The target is a DUF2914 domain-containing protein from Fodinibius.

Target sequence: MNIYKVSLLALFLFISGIAHAQNLEVEDIKLATAVEKHEAIGIDTTFTADVGTIYCYTIIKDATDSTQINHAWYYDGEEKARIPLTIAPSSRWRTWSSKSILPTWTGDWRVEVEDSKGNVIAEQSFTIHN

Starting minibinder: QKYYSKFSKAQIKKILGKLVKAFKNPDDKAQDKAVDKIAKTLPKKQAKMLKSEVKDLKKFIKKLSPKLSEKKITALLVALVLALFGDSYHGQ

Co-folded model of the target and the binder:
Amino acid sequence: MNIYKVSLLALFLFISGIAHAQNLEVEDIKLATAVEKHEAIGIDTTFTADVGTIYCYTIIKDATDSTQINHAWYYDGEEKARIPLTIAPSSRWRTWSSKSILPTWTGDWRVEVEDSKGNVIAEQSFTIHN
Amino acid sequence: QKYYSKFSKAQIKKILGKLVKAFKNPDDKAQDKAVDKIAKTLPKKQAKMLKSEVKDLKKFIKKLSPKLSEKKITALLVALVLALFGDSYHGQ
Repeated sequence: MNIYKVSLLALFLFISGIAHAQNLEVEDIKLATAVEKHEAIGIDTTFTADVGTIYCYTIIKDATDSTQINHAWYYDGEEKARIPLTIAPSSRWRTWSSKSILPTWTGDWRVEVEDSKGNVIAEQSFTIHN
Repeated sequence: QKYYSKFSKAQIKKILGKLVKAFKNPDDKAQDKAVDKIAKTLPKKQAKMLKSEVKDLKKFIKKLSPKLSEKKITALLVALVLALFGDSYHGQ
């Protein structure tokens, strides 16, 4: 056995290790009527059509590298917003998006949290009624 | 920590002003023409959303009894413009 073969194997293993992607975990996802002092207020999954604005509040756990997520807002299965959010390395990163709500948008809603590769890593459904 | 919006406050105000002006004319076809003019100034996706949501809003208004005042119609146009162009976010 020669050193040349060992060096090629070590190089291959090193390159393979670089290909591993960060795994994000979502500790919490909530819908709310406000965010004050970095805290979600009026947390619920049911709202009236006159709510005005709904917040999606998320806590990202143990991010090891800077990355981006999206909050994708769906009404009756149709995308109404896709909001990019930057995540810094942190054991616990709080971030939120807001969606202004038309009074005609009664029915079933969903917010999905997508990682930078487009994988859905969390979701929360809610309803808006008259 | 930053707030992000795809459209500036100036752009939003301009779109709103044009929509309010358009809805002062009660003629459906004139309103649709004015909305089409506004849509031509927008990226394709936002243009399509504006036309669709204005159409739905007009249907919603027509079903209401009693008929809405100009002030209430303006409030609905504000809600529409904010819903389409006013989304934001905040990082930790």

All structures and binding effects here are computed predictions, and none has been measured in a laboratory.

## Trial 1

With K6M/L80V/D87Y/G91P in place, the binder is predicted to fall far short of the template (the best design so far, here the starting one). No reliable complex emerges. D87Y removes a salt bridge to target K99 and L80V shortens a side chain resting on target L102, but neither can be blamed individually.

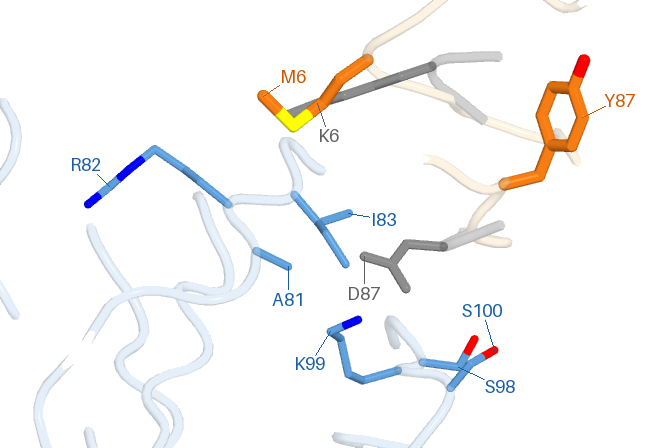
Binder D87Y and K6M with target R82, I83 and K99, with old side chains gray, new ones orange and target residues blue. Only one of the repeated predictions is pictured each time, with dashes for its possible hydrogen bonds; a bond that most other predictions lack is treated as absent in the text.

## Trial 2

Q1M/L57F/L76F/L82V seems to hurt predicted binding, and the docking becomes uncertain. Among the replaced residues, only L76 in helix 4 packs substantially, against target P103. Phenylalanine may fit poorly there, though it is not tested alone.

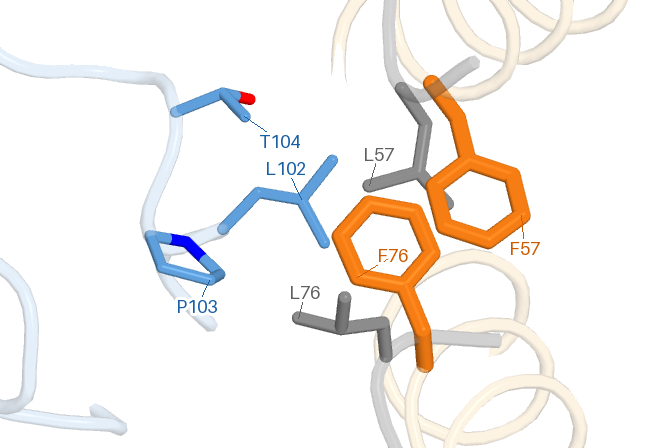
Binder L76F and L57F with target L102, P103 and T104.

## Trial 3

Y4L/K6W/S88K/Q92F makes about no difference to predicted complex formation. The new W6 lies against target P84 and F92 against target H38 and R94, while binder E53 loses its hydrogen bond to target W105. Extra aromatic contact brings no net benefit, so the template stays.

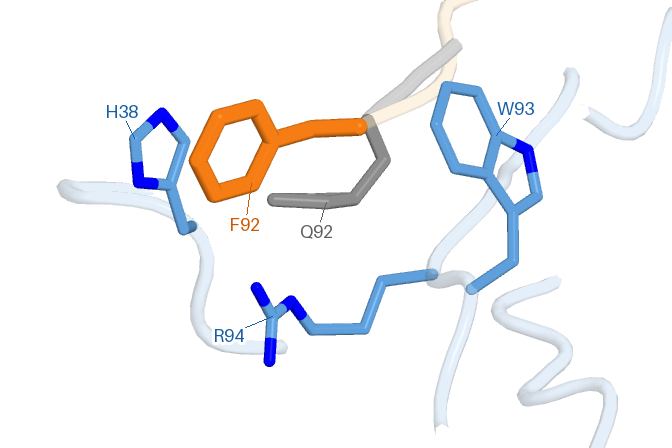
Binder Q92F with target H38, W93 and R94.

## Trial 4

H90V probably leaves the binder holding the target more tightly in the model, and it becomes the template. In the C-terminal tail, histidine packs on target W96 and pairs with its backbone. Valine instead sits against target L85 and S97.

The pose shifts, so binder Y89 and G91 now make the backbone pairings with target S98 and W96, and binder D87 gives up its salt bridge to target K99. Valine favors extended backbones and has a compact nonpolar side chain, which plausibly suits a tail running along a target strand.

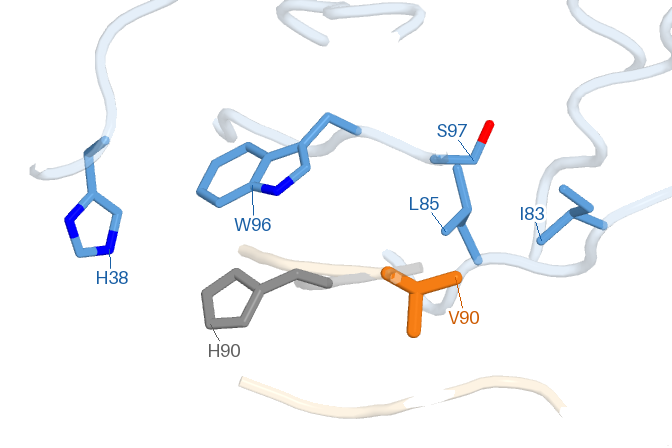
Binder H90V with target L85, W96 and S97.

## Trial 5

With V90W, the binder is expected to underperform the template. Tryptophan leaves target L85 and S97 for W96, and binder Y89 loses its hydrogen bonds to target S98. Like histidine, this ring appears less suited than valine to the spot beside target L85.

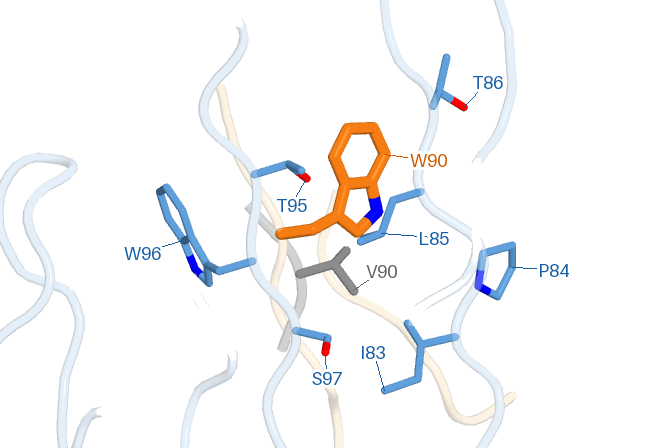
Binder V90W with target L85, W96 and S97.

## Trial 6

Y4Q/K45H/F60K/L80W looks very damaging to predicted binding, leaving no dependable pose. It alters the binder's packing on target I83 and P84 (Y4), T104 (F60) and L102 (L80), plus K45's salt bridge to target E79. Any of these could matter.

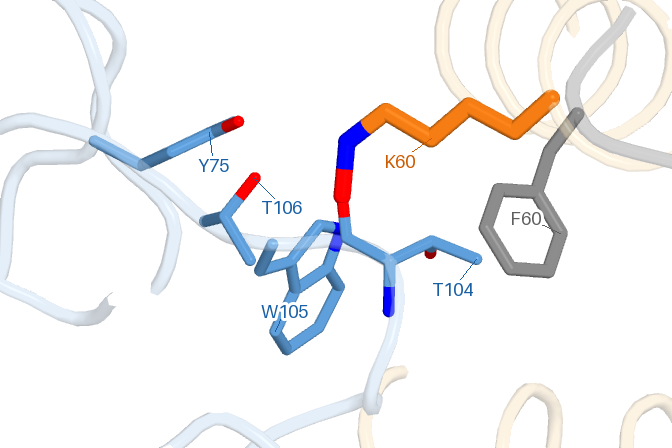
Binder F60K with target T104 and W105.

## Trial 7

For K45L/L84K, the computed result is a large loss, with no trustworthy complex. Leucine cannot keep K45's salt bridge to target E79, and L84K puts a charge on helix 4 near the ring of target W105. Both are plausible costs.

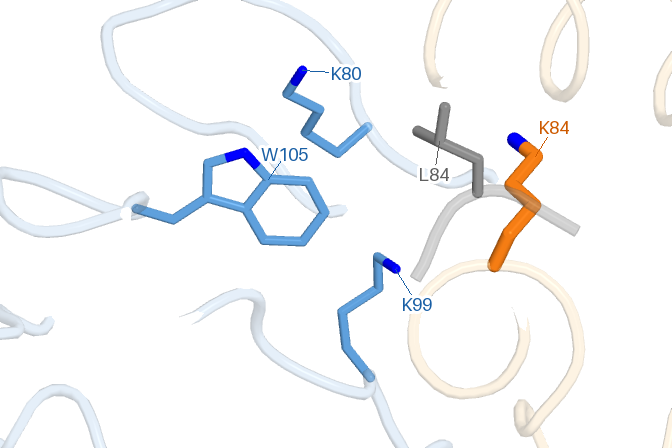
Binder L84K with target K80, K99 and W105.

## Trial 8

F60Y/A83I likely leaves the binder far weaker in the model, which cannot place it with confidence. F60 in helix 3 rests on target T104. A83 in helix 4 packs on target W105 and makes a backbone hydrogen bond to target K99, an approach that may be too close for isoleucine.

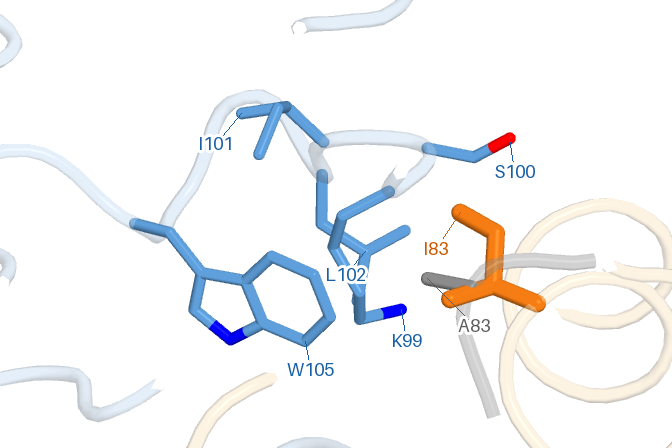
Binder A83I with target K99, L102 and W105.

## Trial 9

Carrying G91E, the binder is predicted to trail the template. The tail glycine hydrogen-bonds through its backbone to target T95 and W96, whereas glutamate makes no lasting contact. Binder Y89 also loses its backbone pairing with target S98, and binder L80 leaves target L102, suggesting that the disturbance spreads.

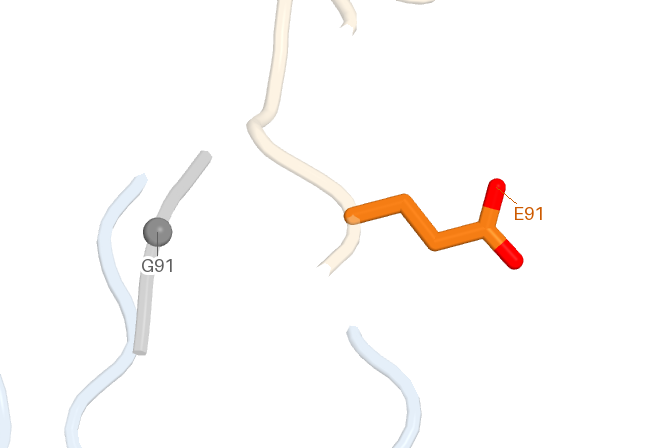
Binder G91E, with the old binder laid onto the new pose and no target residue close enough to draw.

## Trial 10

L57V/A83Y seems to hurt predicted binding badly, and no clear pose remains. Binder L57 only grazes target T104, so the likelier cause is a tyrosine ring crowding the place where alanine meets target W105.

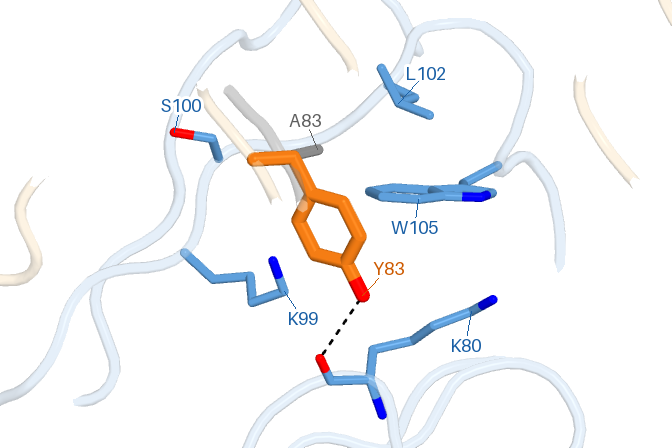
Binder A83Y with target K99, L102 and W105.

## Trial 11

L80A/A83G brings a steep drop in predicted complex formation, with the docking unresolved. Both substitutions strip nonpolar surface from helix 4 where it meets target L102 and W105, and glycine may also loosen the helix. Their effects cannot be separated.

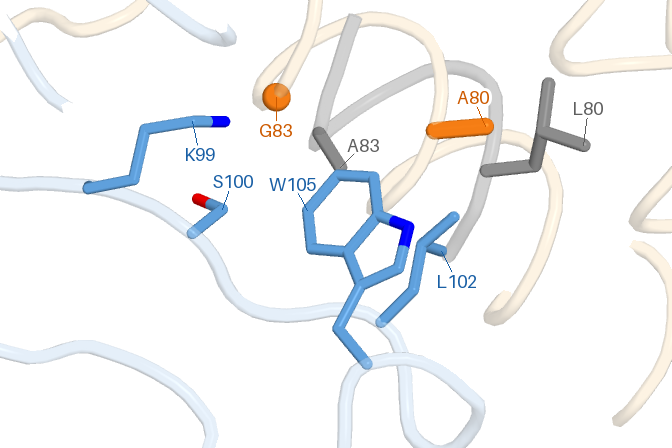
Binder A83G and L80A with target L102 and W105.

## Trial 12

E53L/Y89F probably leaves the modelled binder much less tightly bound, without a credible pose. E53 in helix 3 forms a salt bridge to target K80 and a hydrogen bond to target W105, and leucine can make neither. Y89F removes only a hydroxyl from a ring lying on target Y55 and W96, so E53L is the stronger suspect.

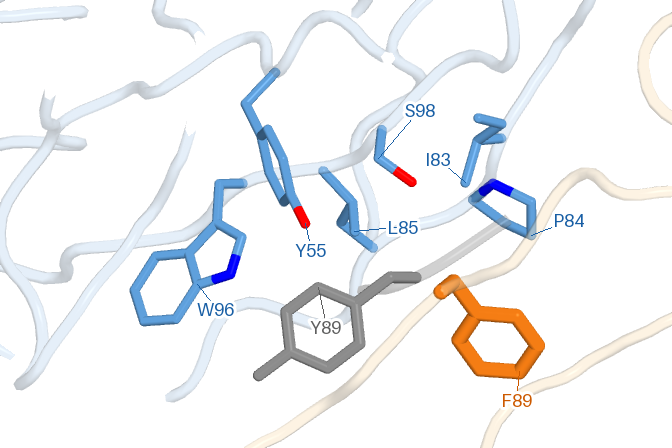
Binder Y89F with target Y55, W96 and S98, the variant laid onto the earlier design's pose.

## Trial 13

With G91A in place, the binder appears to underperform the template in the prediction. Alanine merely brushes target T86 and T95, losing glycine's backbone hydrogen bonds. The pose shifts and some starting contacts return, including binder S88's pairing with target S98. Taken with G91E, this suggests that the template's strand alignment needs glycine's flexibility or lack of a side chain.

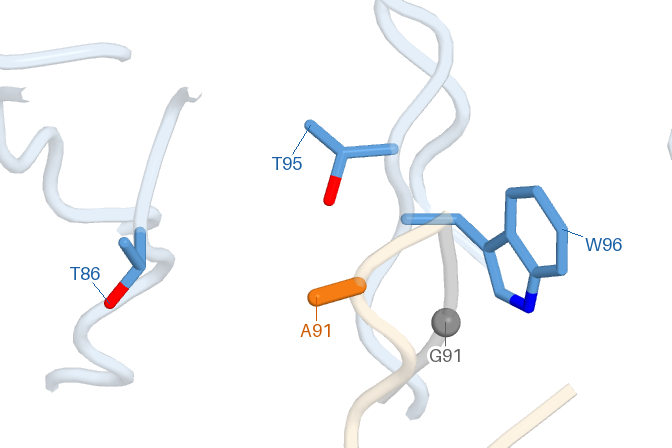
Binder G91A with target T86, T95 and W96.

## Trial 14

A83I by itself seems to cut predicted binding sharply, and no convincing complex forms. It is therefore enough to account for trial 8. A branched side chain probably keeps helix 4 from settling against target K99 and W105.

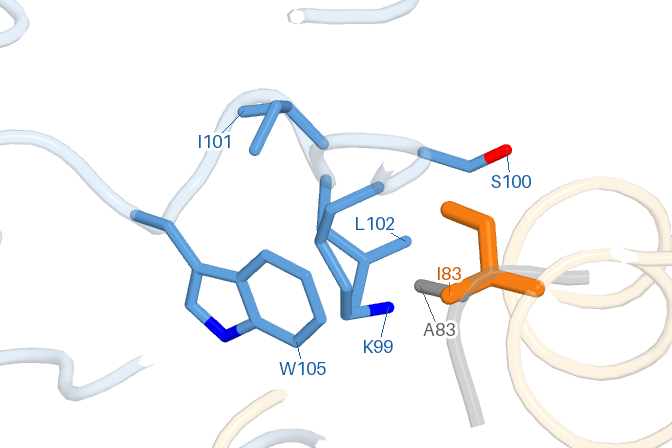
Binder A83I with target K99, S100 and W105.

## Trial 15

The computed consequence of Y4E/F60L/L82N/A83W is a large loss, with no reliable placement. Tryptophan at binder position 83 fits the crowding explanation. However, the aromatic rings lying on target I83 and P84 (Y4) and T104 (F60) are removed too.

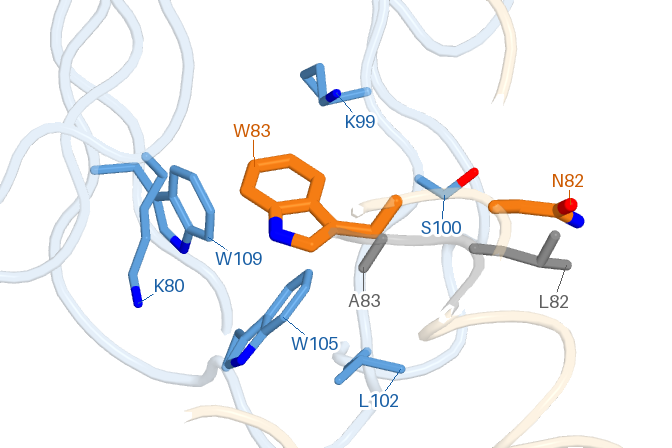
Binder A83W and L82N with target K99, S100 and W105.

## Trial 16

S52K/Y89P is likely to tighten binding, according to the model, and both substitutions enter the template. In helix 3, S52 has no stable contact, while lysine reaches target E78, albeit near the like-charged target K80.

Proline gives up tyrosine's packing on target Y55 and W96 but keeps the hydrogen bonds to target S98. It may stiffen the tail in a useful shape, though either substitution could supply the gain.

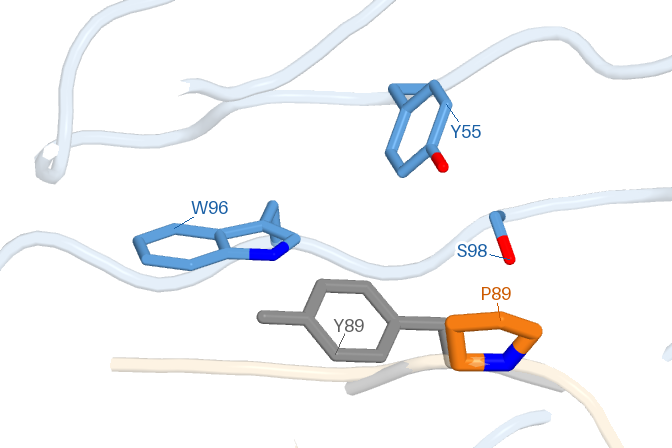
Binder Y89P with target Y55, W96 and S98.

## Trial 17

With F60Y/L68V, the binder is predicted to roughly match the template, which is retained. Tyrosine covers target P103 and T104 as phenylalanine does, and binder loop position 68 makes no steady contact either way.

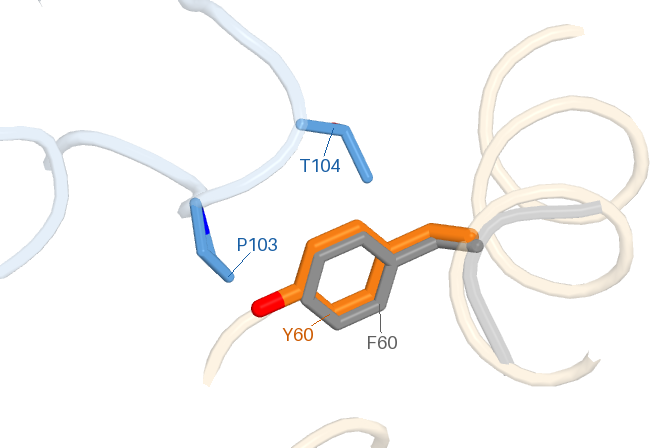
Binder F60Y with target P103 and T104.

## Trial 18

M49E/E53D/F60Y/S88D seems to help predicted binding, and all of it carries forward. In the tail, S88 hardly reaches the target, whereas aspartate forms a salt bridge to target K99 and hydrogen bonds to target S100. The shorter D53 keeps its bonds to target K80 and W105 and also packs on target L102.

E49 gives up methionine's packing on target K80, though its charge may offset the nearby lysines. Binder K45 loses its salt bridge to target E79. S88D is the most visible improvement in contacts and F60Y looked neutral before, but no substitution is isolated.

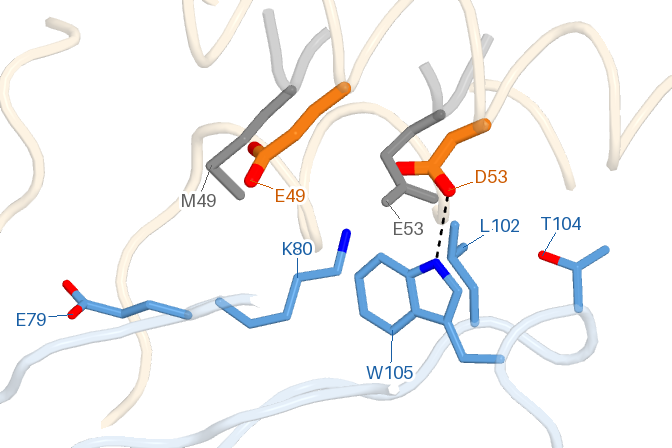
Binder E53D and M49E with target E79, K80, L102 and W105.

## Trial 19

K45H/D53I/L80I/D88T produces a large loss in predicted complex formation, and the pose is no longer dependable. The acids paired with target K80 and K99 both disappear, a plausible cause, although the residues facing target E79 and L102 change as well.

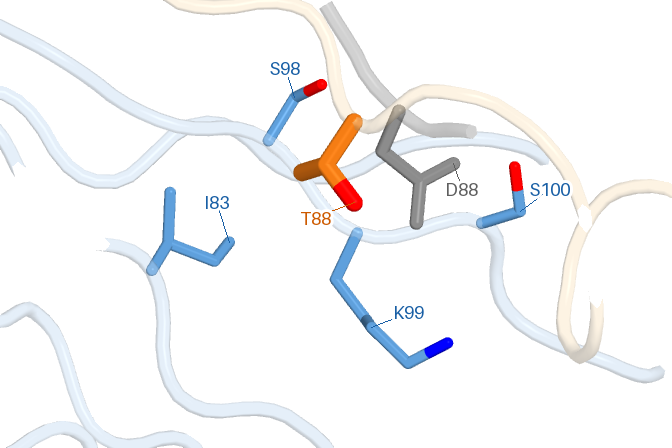
Binder D88T with target S98, K99 and S100.

## What the predictions favor

The best design comes from trial 18 and carries M49E/S52K/E53D/F60Y/S88D/Y89P/H90V. It is predicted to bind far better than the start, with a confidently modelled interface.

Final sequence: QKYYSKFSKAQIKKILGKLVKAFKNPDDKAQDKAVDKIAKTLPKKQAKELKKDVKDLKKYIKKLSPKLSEKKITALLVALVLALFGDDPVGQ

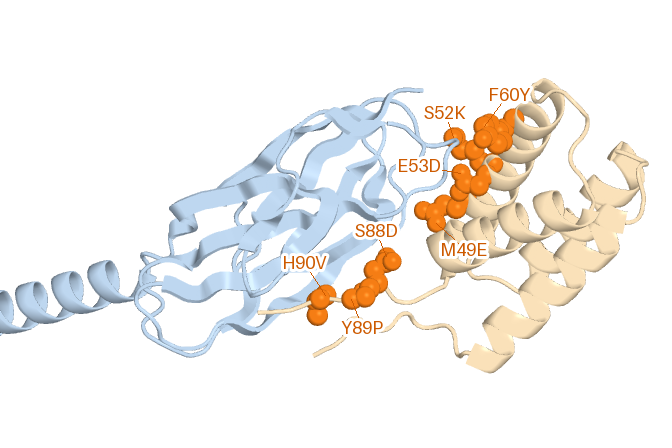
The final complex, with the target pale blue, the binder pale orange and side chains that differ from the start as orange spheres.

The predictions favor a binder whose helices cover target L102 to W105. Alanine at binder position 83 is central: isoleucine alone is heavily penalized, and designs containing tyrosine, tryptophan or glycine there also fare badly. Around it sit leucines at 80 and 84, on target L102 and W105, and phenylalanine or tyrosine at 60, on target P103 and T104. Acids at binder positions 53 and 88 complement target K80 and K99, while binder K45 reaches the backbone of target E79. Support for these surrounding positions comes only from contacts and combined substitutions.

The binder's tail should pair with the target strand from T95 to S98, with proline accepted at 89, compact valine at 90 and glycine at 91. The changes to avoid are bulk at 83, rings at 90, side chains at 91 and, less certainly, loss of the acids or the helix 4 leucines.